Side-chain swaps in a minibinder against bacteriophage replication gene A protein

The starting design was a 93-residue minibinder that laid two helices against its target, bacteriophage replication gene A protein (GPA) from Hyphomicrobiales, or possibly one domain of it. All structures and effects described here were computed, and none was measured.

Target sequence: MDQWQFTRFVTLATNDPALASAQLPTSRLPYGVLRQRLRAWDARINHAILGKFWARLDADRIWAFYFLEKPHSNPHWHGLIRFFPVDNMSFADQEQILDTSAEKLWKELVPSGTVDVTPITRQRGVIEYVSKMLGFELSYEHFVTPDELKLG

Starting binder sequence: SLPTSEELQAMWDEVFNKYKVVSHELAKVKARLEEVIDELEAKGYKDKKLKKEEKRLKKKIKKLQKEFGALLIRDLSLTEMWMEAAEREAREQ

Computed backbone of the complex, before any changes:
């Protein structure tokens, strides 16, 4: 089997009450700002892995999806990340780039933010978490899919 | 009898093909919804045609998110089974 397993679970916390209560002219929940920060972080991670031409390497970008939690108090993203083959770089090398860069890159976007990166060693626990989240009736603002971060 | 890693790979490939299609369509519909919401806000939410489109797009997104979620659970389940099969096959060699 190719390396299509999700191997990292990430938590990107904002720790910024202003992002929970931000009122842009859109009158929407702060989803737009939160999603913009996530898209920027995803782009910076892919740039770190793939190099300066990363945007042309669409098939090599990480395959990830995210759930938004605590949107009104302490917004944070929980995500599952899967890596693809990249020339001259092992999966372990890609994972190390994520593990060591994730928080630094998030803090550049959200200065108060913190990141936890956890190896996925037991798929059953991930299945249980995802099943629980999908059991809620998720609004379109609380679930971000892989192609969504690729568009734009 | 327990499935082989090769059989599980084939099942996973089928799921992933569907997964890519649903993920792509979901992303397109969400992008269109954002455009519709932006235009409605510019018009003070007074355009009946755009409000109908907003409602239709939200319904479509709800359906696609449910479909993507089901495929995601199947992806994770097949991945776990594949790892078990690969480990079992390695012990038999």
């Amino acid at each position: 089997m190719d390396q299509w397993q999700f191997t990292r679970f990430v938590t990107l916390a904002t720790n910024d009450p202003a992002l929970a209560s931000a009122q842009l002219p859109t009158s929407r929940l702060p989803y737009g700002v939160l999603r913009q920060r996530l898209r920027a972080w995803d782009a910076r991670i892919n740039h770190a892995i793939l190099g300066k031409f990363w945007a042309r390497l669409d098939a090599d970008r990480i395959w990830a999806f995210y759930f938004l939690e605590k949107p009104h108090s302490n917004p944070h993203w929980h995500g599952l990340i899967r890596f693809f083959p990249v020339d001259n770089m092992s999966f372990a090398d890609q994972e190390q780039i994520l593990d060591t860069s994730a928080e630094k890159l998030w803090k550049e976007l959200v200065p108060s933010g913190t990141v936890d990166v956890t190896p996925i060693t037991r798929q059953r626990g991930v299945i249980e978490y995802v099943s629980k989240m999908l059991g809620f009736e998720l609004s379109y603002e609380h679930f971000v899919t892989p192609d969504e971060l690729k568009l734009g | 009898s327990l499935p082989t890693s090769e059989e599980l790979q084939a099942m996973w490939d089928e799921v992933f093909n569907k997964y890519k299609v649903v993920s792509h369509e979901l992303a397109k519909v969400k992008a269109r919804l954002e455009e519709v919401i932006d235009e409605l806000e510019a018009k003070g939410y007074k355009d009946k045609k755009l409000k109908k489109e907003e409602k239709r797009l939200k319904k479509k997104i709800k359906k696609l998110q449910k479909e993507f979620g089901a495929l995601l659970i199947r992806d994770l389940s097949l991945t776990e089974m594949w790892m078990e099969a690969a480990e079992r096959e390695a012990r038999e060699q």

On the binder's first helix, Trp12 rested on target Trp4, and Phe16 and Tyr19 on target Trp63. Further along, Ser23 and Lys30 hydrogen-bonded to the target stretch running from Tyr140 to Glu148. The second helix set Phe68, Leu72, Ile73 and Leu76 against a largely nonpolar target surface that included Phe6, Phe65, Val130 and Phe143, while its Glu80 paired with target Arg124. Each trial altered the baseline, meaning the best design up to that point.

The first trial, E80D, gave a predicted gain in complex formation and became the baseline. On the second helix, Asp80 kept the salt bridge to target Arg124 and the contact with Gln123, but no longer reached Ile127. Two distant contacts with target Arg28 also disappeared. The shorter acid may have held the charge pair more economically, though the contacts alone did not explain the gain.

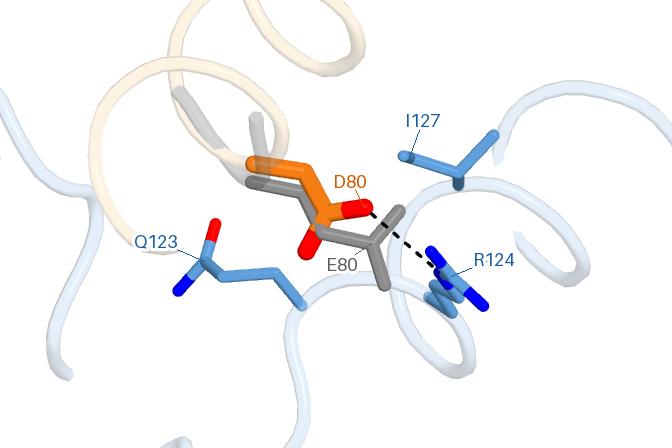
E80D beside target Gln123, Arg124 and Ile127, with the old side chain gray, the new one orange and target residues blue. Each close-up shows one of several predicted models, with close polar atoms joined by dashes; the discussion ignores those that don't recur across predictions.

L76M was likely a major setback and was dropped. Leu76 had sat among target Phe6, Val126, Ile127 and Val130. The longer, unbranched methionine reached target Leu80 but let go of Val130, and binder Met83 lost target Gln123. In these surroundings, methionine seemed to fit the patch less well.

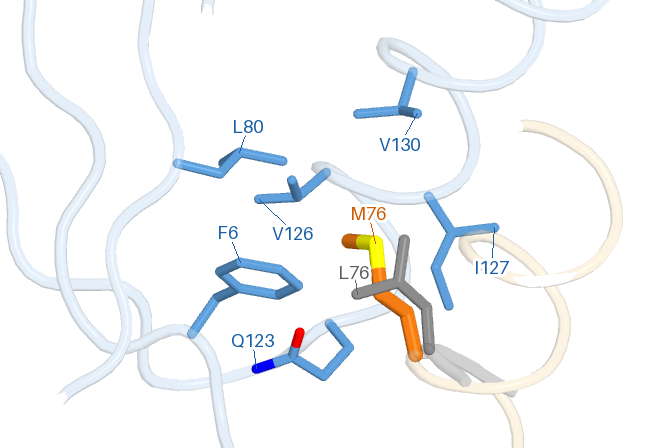
L76M among target Phe6, Leu80, Val126, Ile127 and Val130.

The L26A variant showed much poorer predicted binding. Leu26, on the first helix, had leaned on target Thr145, and alanine made no lasting contact. Removing that nonpolar bulk probably left a gap over the target loop.

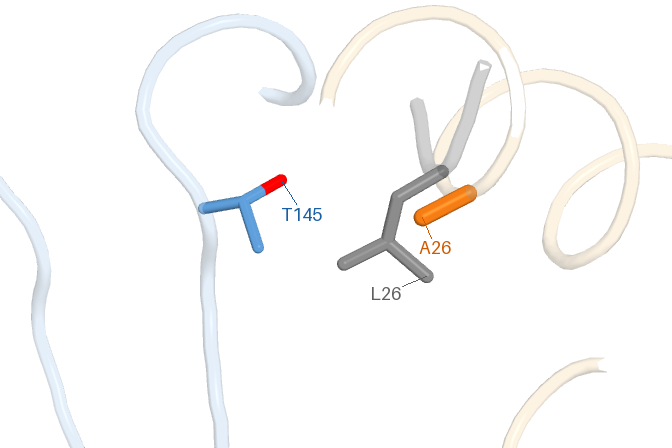
L26A next to target Thr145.

For L26F/L33Q/E41A/Y45D, the computed consequence was a large loss. Phe26 still met target Thr145 and Gln33 added a hydrogen bond to target Tyr140, but positions 41 and 45 both lost touch with target Ser27. Binder Ser23 also gave up its bond to the Asp147 backbone. No single swap could be blamed.

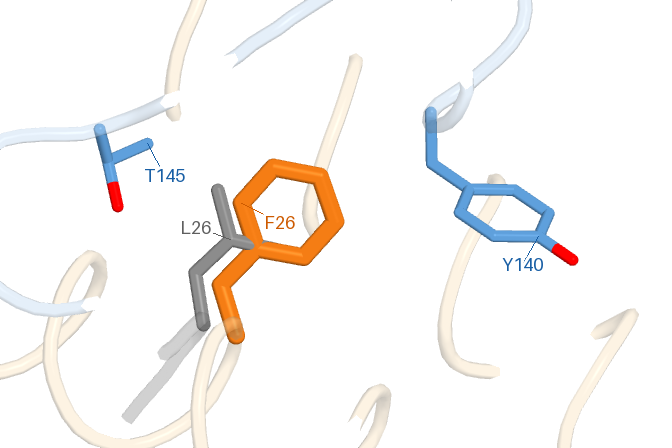
L26F with target Tyr140 and Thr145.

Y19F/L33E/E41Y/F68Y was likely a severe setback, and the binder could not be placed reliably on the target. The swaps removed the Tyr19 hydroxyl that had bonded to target Trp63, put a charge where Leu33 had met Tyr140, and replaced the acid bonded to Ser27. They also added a hydroxyl to the ring lying on target Phe143, Thr145 and Pro146. Any of these might have mattered.

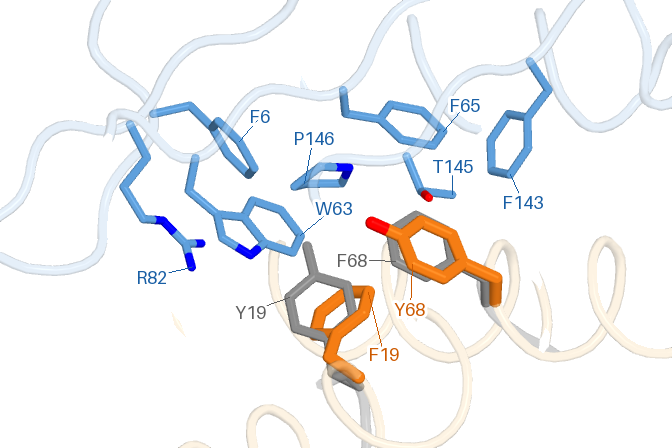
F68Y and Y19F with target residues including Trp63, Phe65, Phe143 and Pro146.

The F16R variant showed poorer modelled binding. Phe16 had lain against target Trp63 and Phe84, whereas arginine left both and touched Trp4. That aromatic pair presumably suited a nonpolar ring better than a flexible, charged chain.

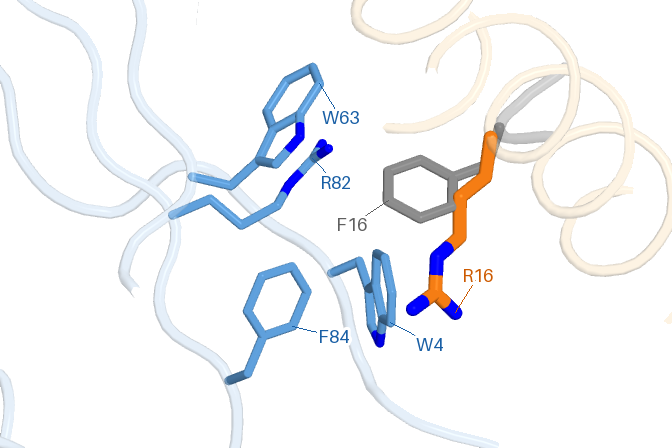
F16R near target Trp4, Trp63, Arg82 and Phe84.

E84W made no real difference to predicted complex formation, and the baseline stayed. Binder Glu84 had formed a second salt bridge with target Arg124, while tryptophan found no stable partner. That bridge appeared dispensable, perhaps because Asp80 already engaged the same arginine.

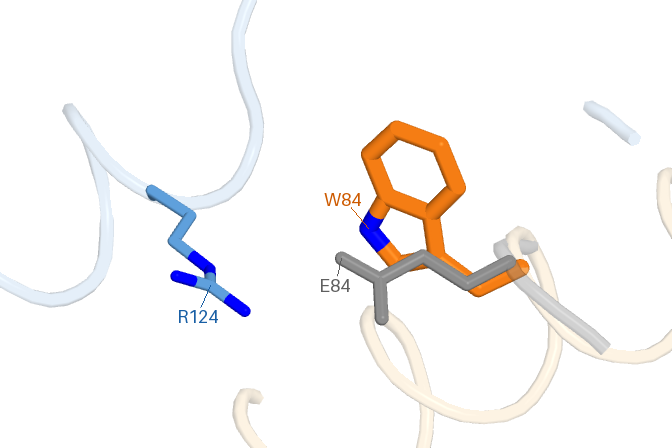
E84W beside target Arg124.

D80N was likely a setback. Asparagine is about the size of aspartate but neutral, and it traded the Arg124 salt bridge and the Gln123 contact for a contact with target Ile127. This suggested that the charge mattered at binder position 80, unlike at 84.

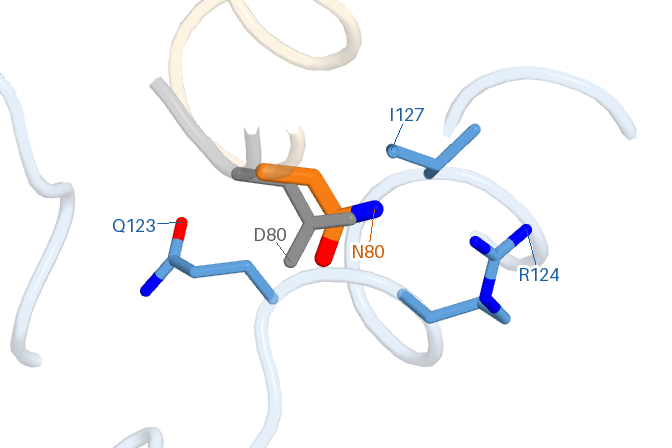
D80N with target Gln123, Arg124 and Ile127.

The E41D/K58H/I73F/D80Y variant showed weaker predicted binding. His58 and Phe73 kept their predecessors' target partners, Tyr140 for the former and Val130, Ser131 and Leu134 for the latter. Asp41 lost the bond to target Ser27, and Tyr80 offered Arg124 a hydrogen bond and packing in place of a salt bridge. Losing that charge fitted the D80N result, although it was not isolated here.

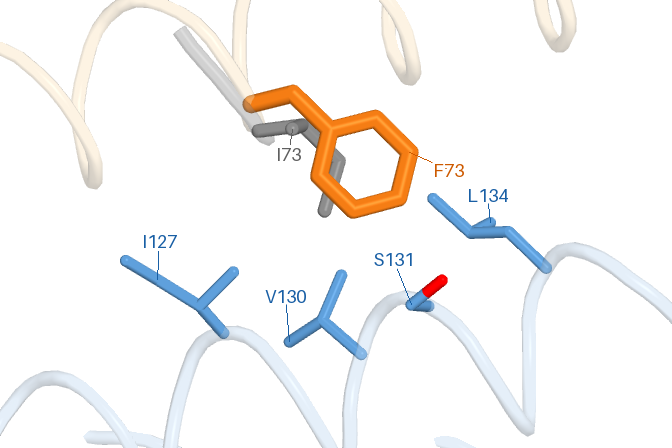
I73F against target Ile127, Val130, Ser131 and Leu134.

Y19P/S23Y/K30Q/Y45K brought a large computed loss, with no trustworthy arrangement of the complex. Proline tends to break a helix, and here it replaced a partner of target Trp63. The set also removed Ser23, which had bonded to target Asp147, and Lys30, which had paired with Glu148. Tyr45 had only grazed the target. The individual effects could not be separated.

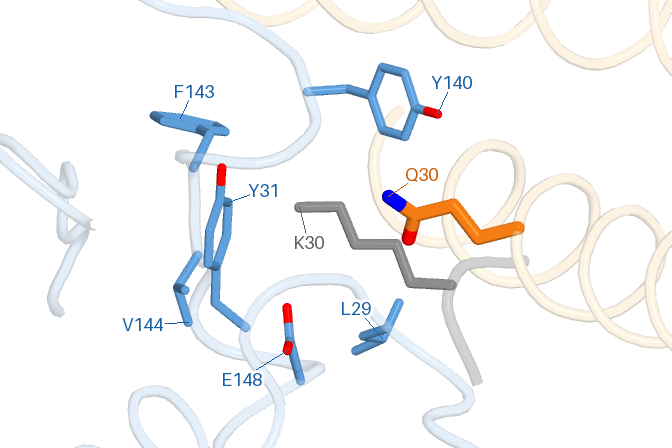
K30Q with target residues including Tyr140, Phe143, Val144 and Glu148.

S23D/L76M/T79V/M83Q was likely an improvement, and all four swaps entered the baseline. Asp23 kept the bond to the backbone of target Asp147 and added one to Thr145, despite sitting close to the like charge of Asp147. Val79 extended threonine's contact with target Gln5 to Trp4 and Gln123, while Gln83 only brushed the surface that methionine had rested on.

Met76, so costly alone, this time retained all four of leucine's partners, including Val130. Its altered neighbours may have let it settle differently, or the other swaps may have outweighed its cost. The credit belonged to the set.

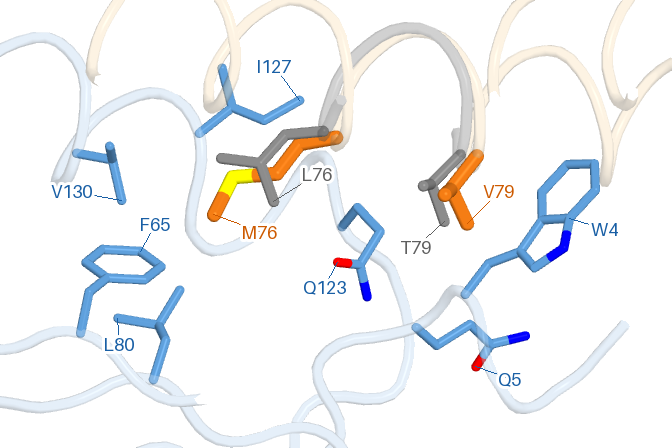
L76M and T79V with target residues including Trp4, Gln5, Gln123, Ile127 and Val130.

The L26Q/K30R/L72V/E87Y variant showed far poorer predicted binding. Gln26 hydrogen-bonded to target Thr145 instead of packing on it. Arg30 kept the Glu148 salt bridge, but lost lysine's bond to the Phe143 backbone and came close to the positive target Arg35. Val72 held target Phe65 but lost Trp63, and Tyr87 gave up a salt bridge with Arg122. The damage could have come from several places.

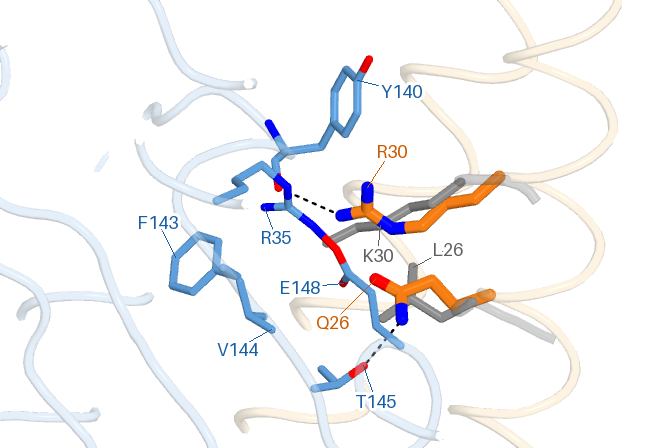
K30R and L26Q near target Arg35, Tyr140, Phe143, Thr145 and Glu148.

For L26M/L33E/K62L/E87Q, the modelled result was a large loss. Met26 scarcely reached target Thr145, and the salt bridges from Lys62 to target Glu137 and from Glu87 to target Arg122 vanished. Glu33 gained a hydrogen bond to Tyr140, while binder Lys30 lost its bond to that residue's backbone. The new bond evidently did not offset the combined costs.

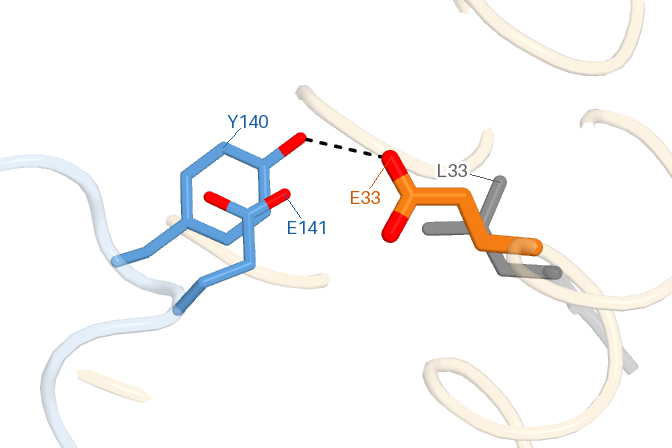
L33E beside target Tyr140 and Glu141.

I37L was likely a wash and was not kept. Both isomers made only glancing contact with target Tyr140, so this spot on the first helix probably had little to gain from a change in branching.

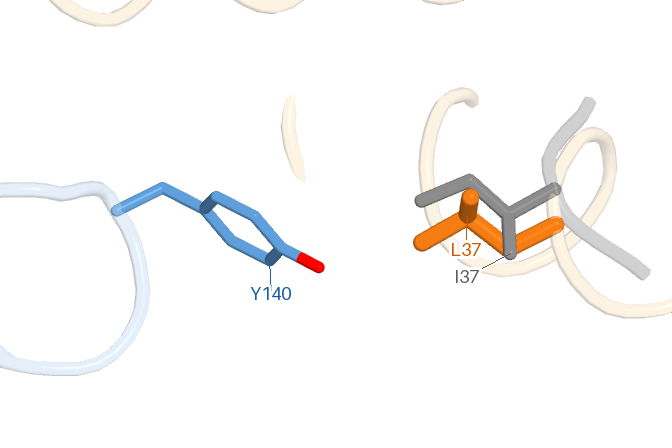
I37L near target Tyr140.

The K30E variant showed much weaker computed binding. Lys30 had donated hydrogen bonds to the backbone of target Tyr140 and Phe143, lain against Tyr140 and paired with Glu148. Glutamate lost all of this and faced Glu148 with a like charge. It did pair with target Arg35, but binder Glu34 lost its own bridge to that arginine. The site appeared to want a positive hydrogen-bond donor.

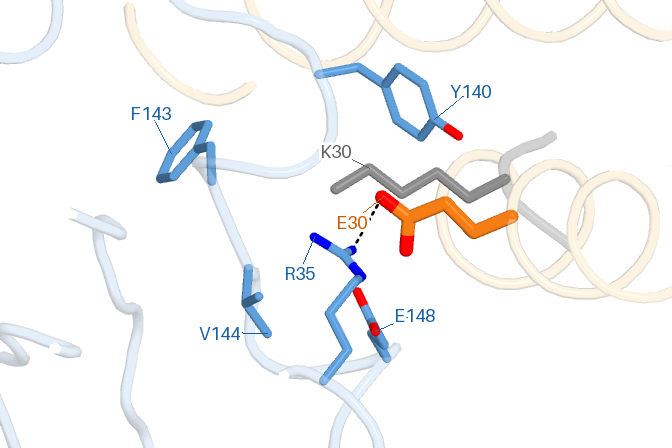
K30E among target Arg35, Tyr140, Phe143 and Glu148.

D23L produced a large predicted loss. Leucine relieved the like-charge pairing with target Asp147 and packed on Trp63, Phe65 and Thr145, but could not hydrogen-bond to Thr145 or the Asp147 backbone. Since both serine and aspartate had bonded to that backbone, a small polar group seemed worth more here than extra nonpolar contact.

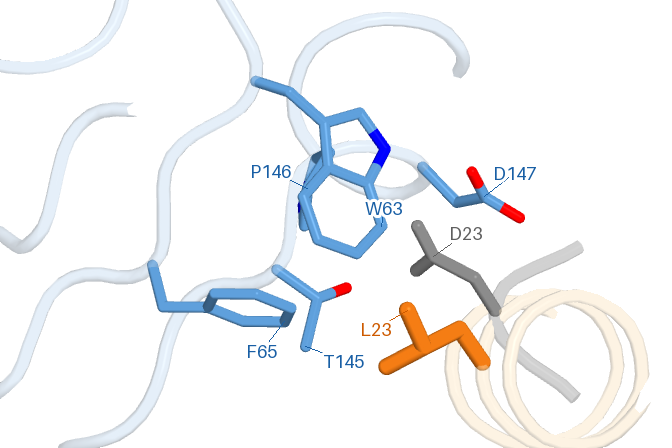
D23L with target Trp63, Phe65, Thr145, Pro146 and Asp147.

W12Y/K30F/K62H/S77I was likely a major setback. Tyr12 stayed on target Trp4 and added a bond to Arg82, and Ile77, like serine, hardly touched target Ile127. His62 exchanged the Glu137 salt bridge for a bond to the Leu138 backbone. Phe30 lay against target Arg35, Tyr140 and Glu148 without any of lysine's polar interactions. That loss was a plausible contributor, given K30E, but came with three other swaps.

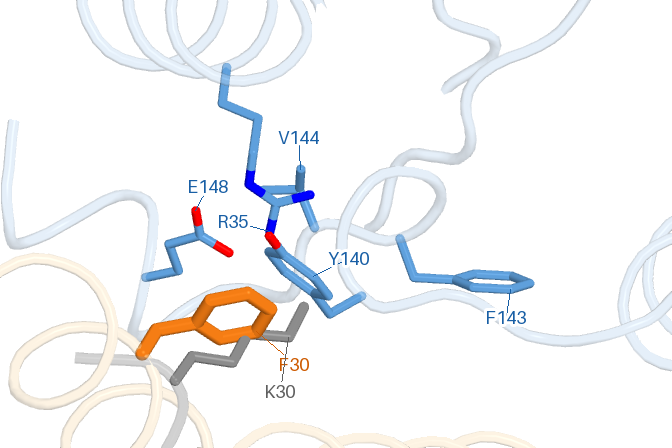
K30F against target Arg35, Tyr140, Phe143 and Glu148.

The best design overall carried S23D/L76M/T79V/E80D/M83Q. Its interface was modelled with confidence, and its predicted binding was far better than that of the starting design.

Final binder sequence: SLPTSEELQAMWDEVFNKYKVVDHELAKVKARLEEVIDELEAKGYKDKKLKKEEKRLKKKIKKLQKEFGALLIRDMSLVDMWQEAAEREAREQ

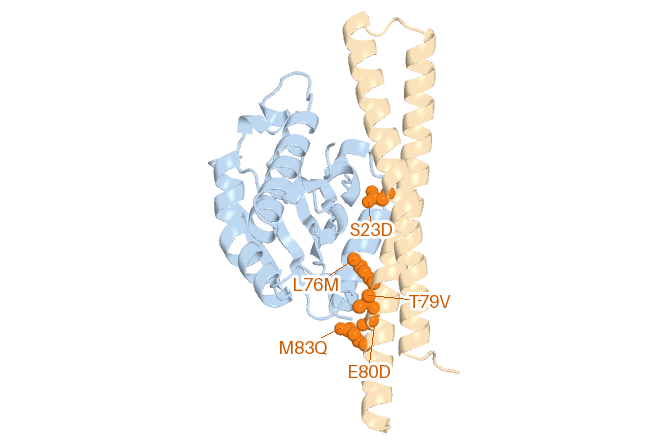
The whole final complex, with the target pale blue, the binder pale orange and the side chains that differ from the start shown as orange spheres.

Taken together, the predictions favored precise polar contacts from the first helix to the target's Tyr140 to Glu148 stretch. Binder position 30 did best as lysine, bonding to the backbone and pairing with Glu148. Position 23 suited a small hydrogen-bonding residue, aspartate in the best design, and position 26 suited leucine over Thr145. Every variant that replaced Lys30 or Leu26 fared much worse, though only K30E and L26A were tested alone.

Elsewhere, the predictions favored phenylalanine at binder position 16 against target Trp63 and Phe84, and an acid at 80, preferably aspartate, facing target Arg124. The best design also kept a nonpolar face of Phe68, Leu72, Ile73, Met76 and Val79 on its second helix, with methionine at 76 supported only alongside its companion swaps. Positions 37 and 84 tolerated the swaps tried. The changes to avoid, by these predictions, were reversing the charge at 30, neutralizing 80, trimming 26 to alanine, putting arginine at 16 and trading the hydrogen bonds at 23 for nonpolar bulk.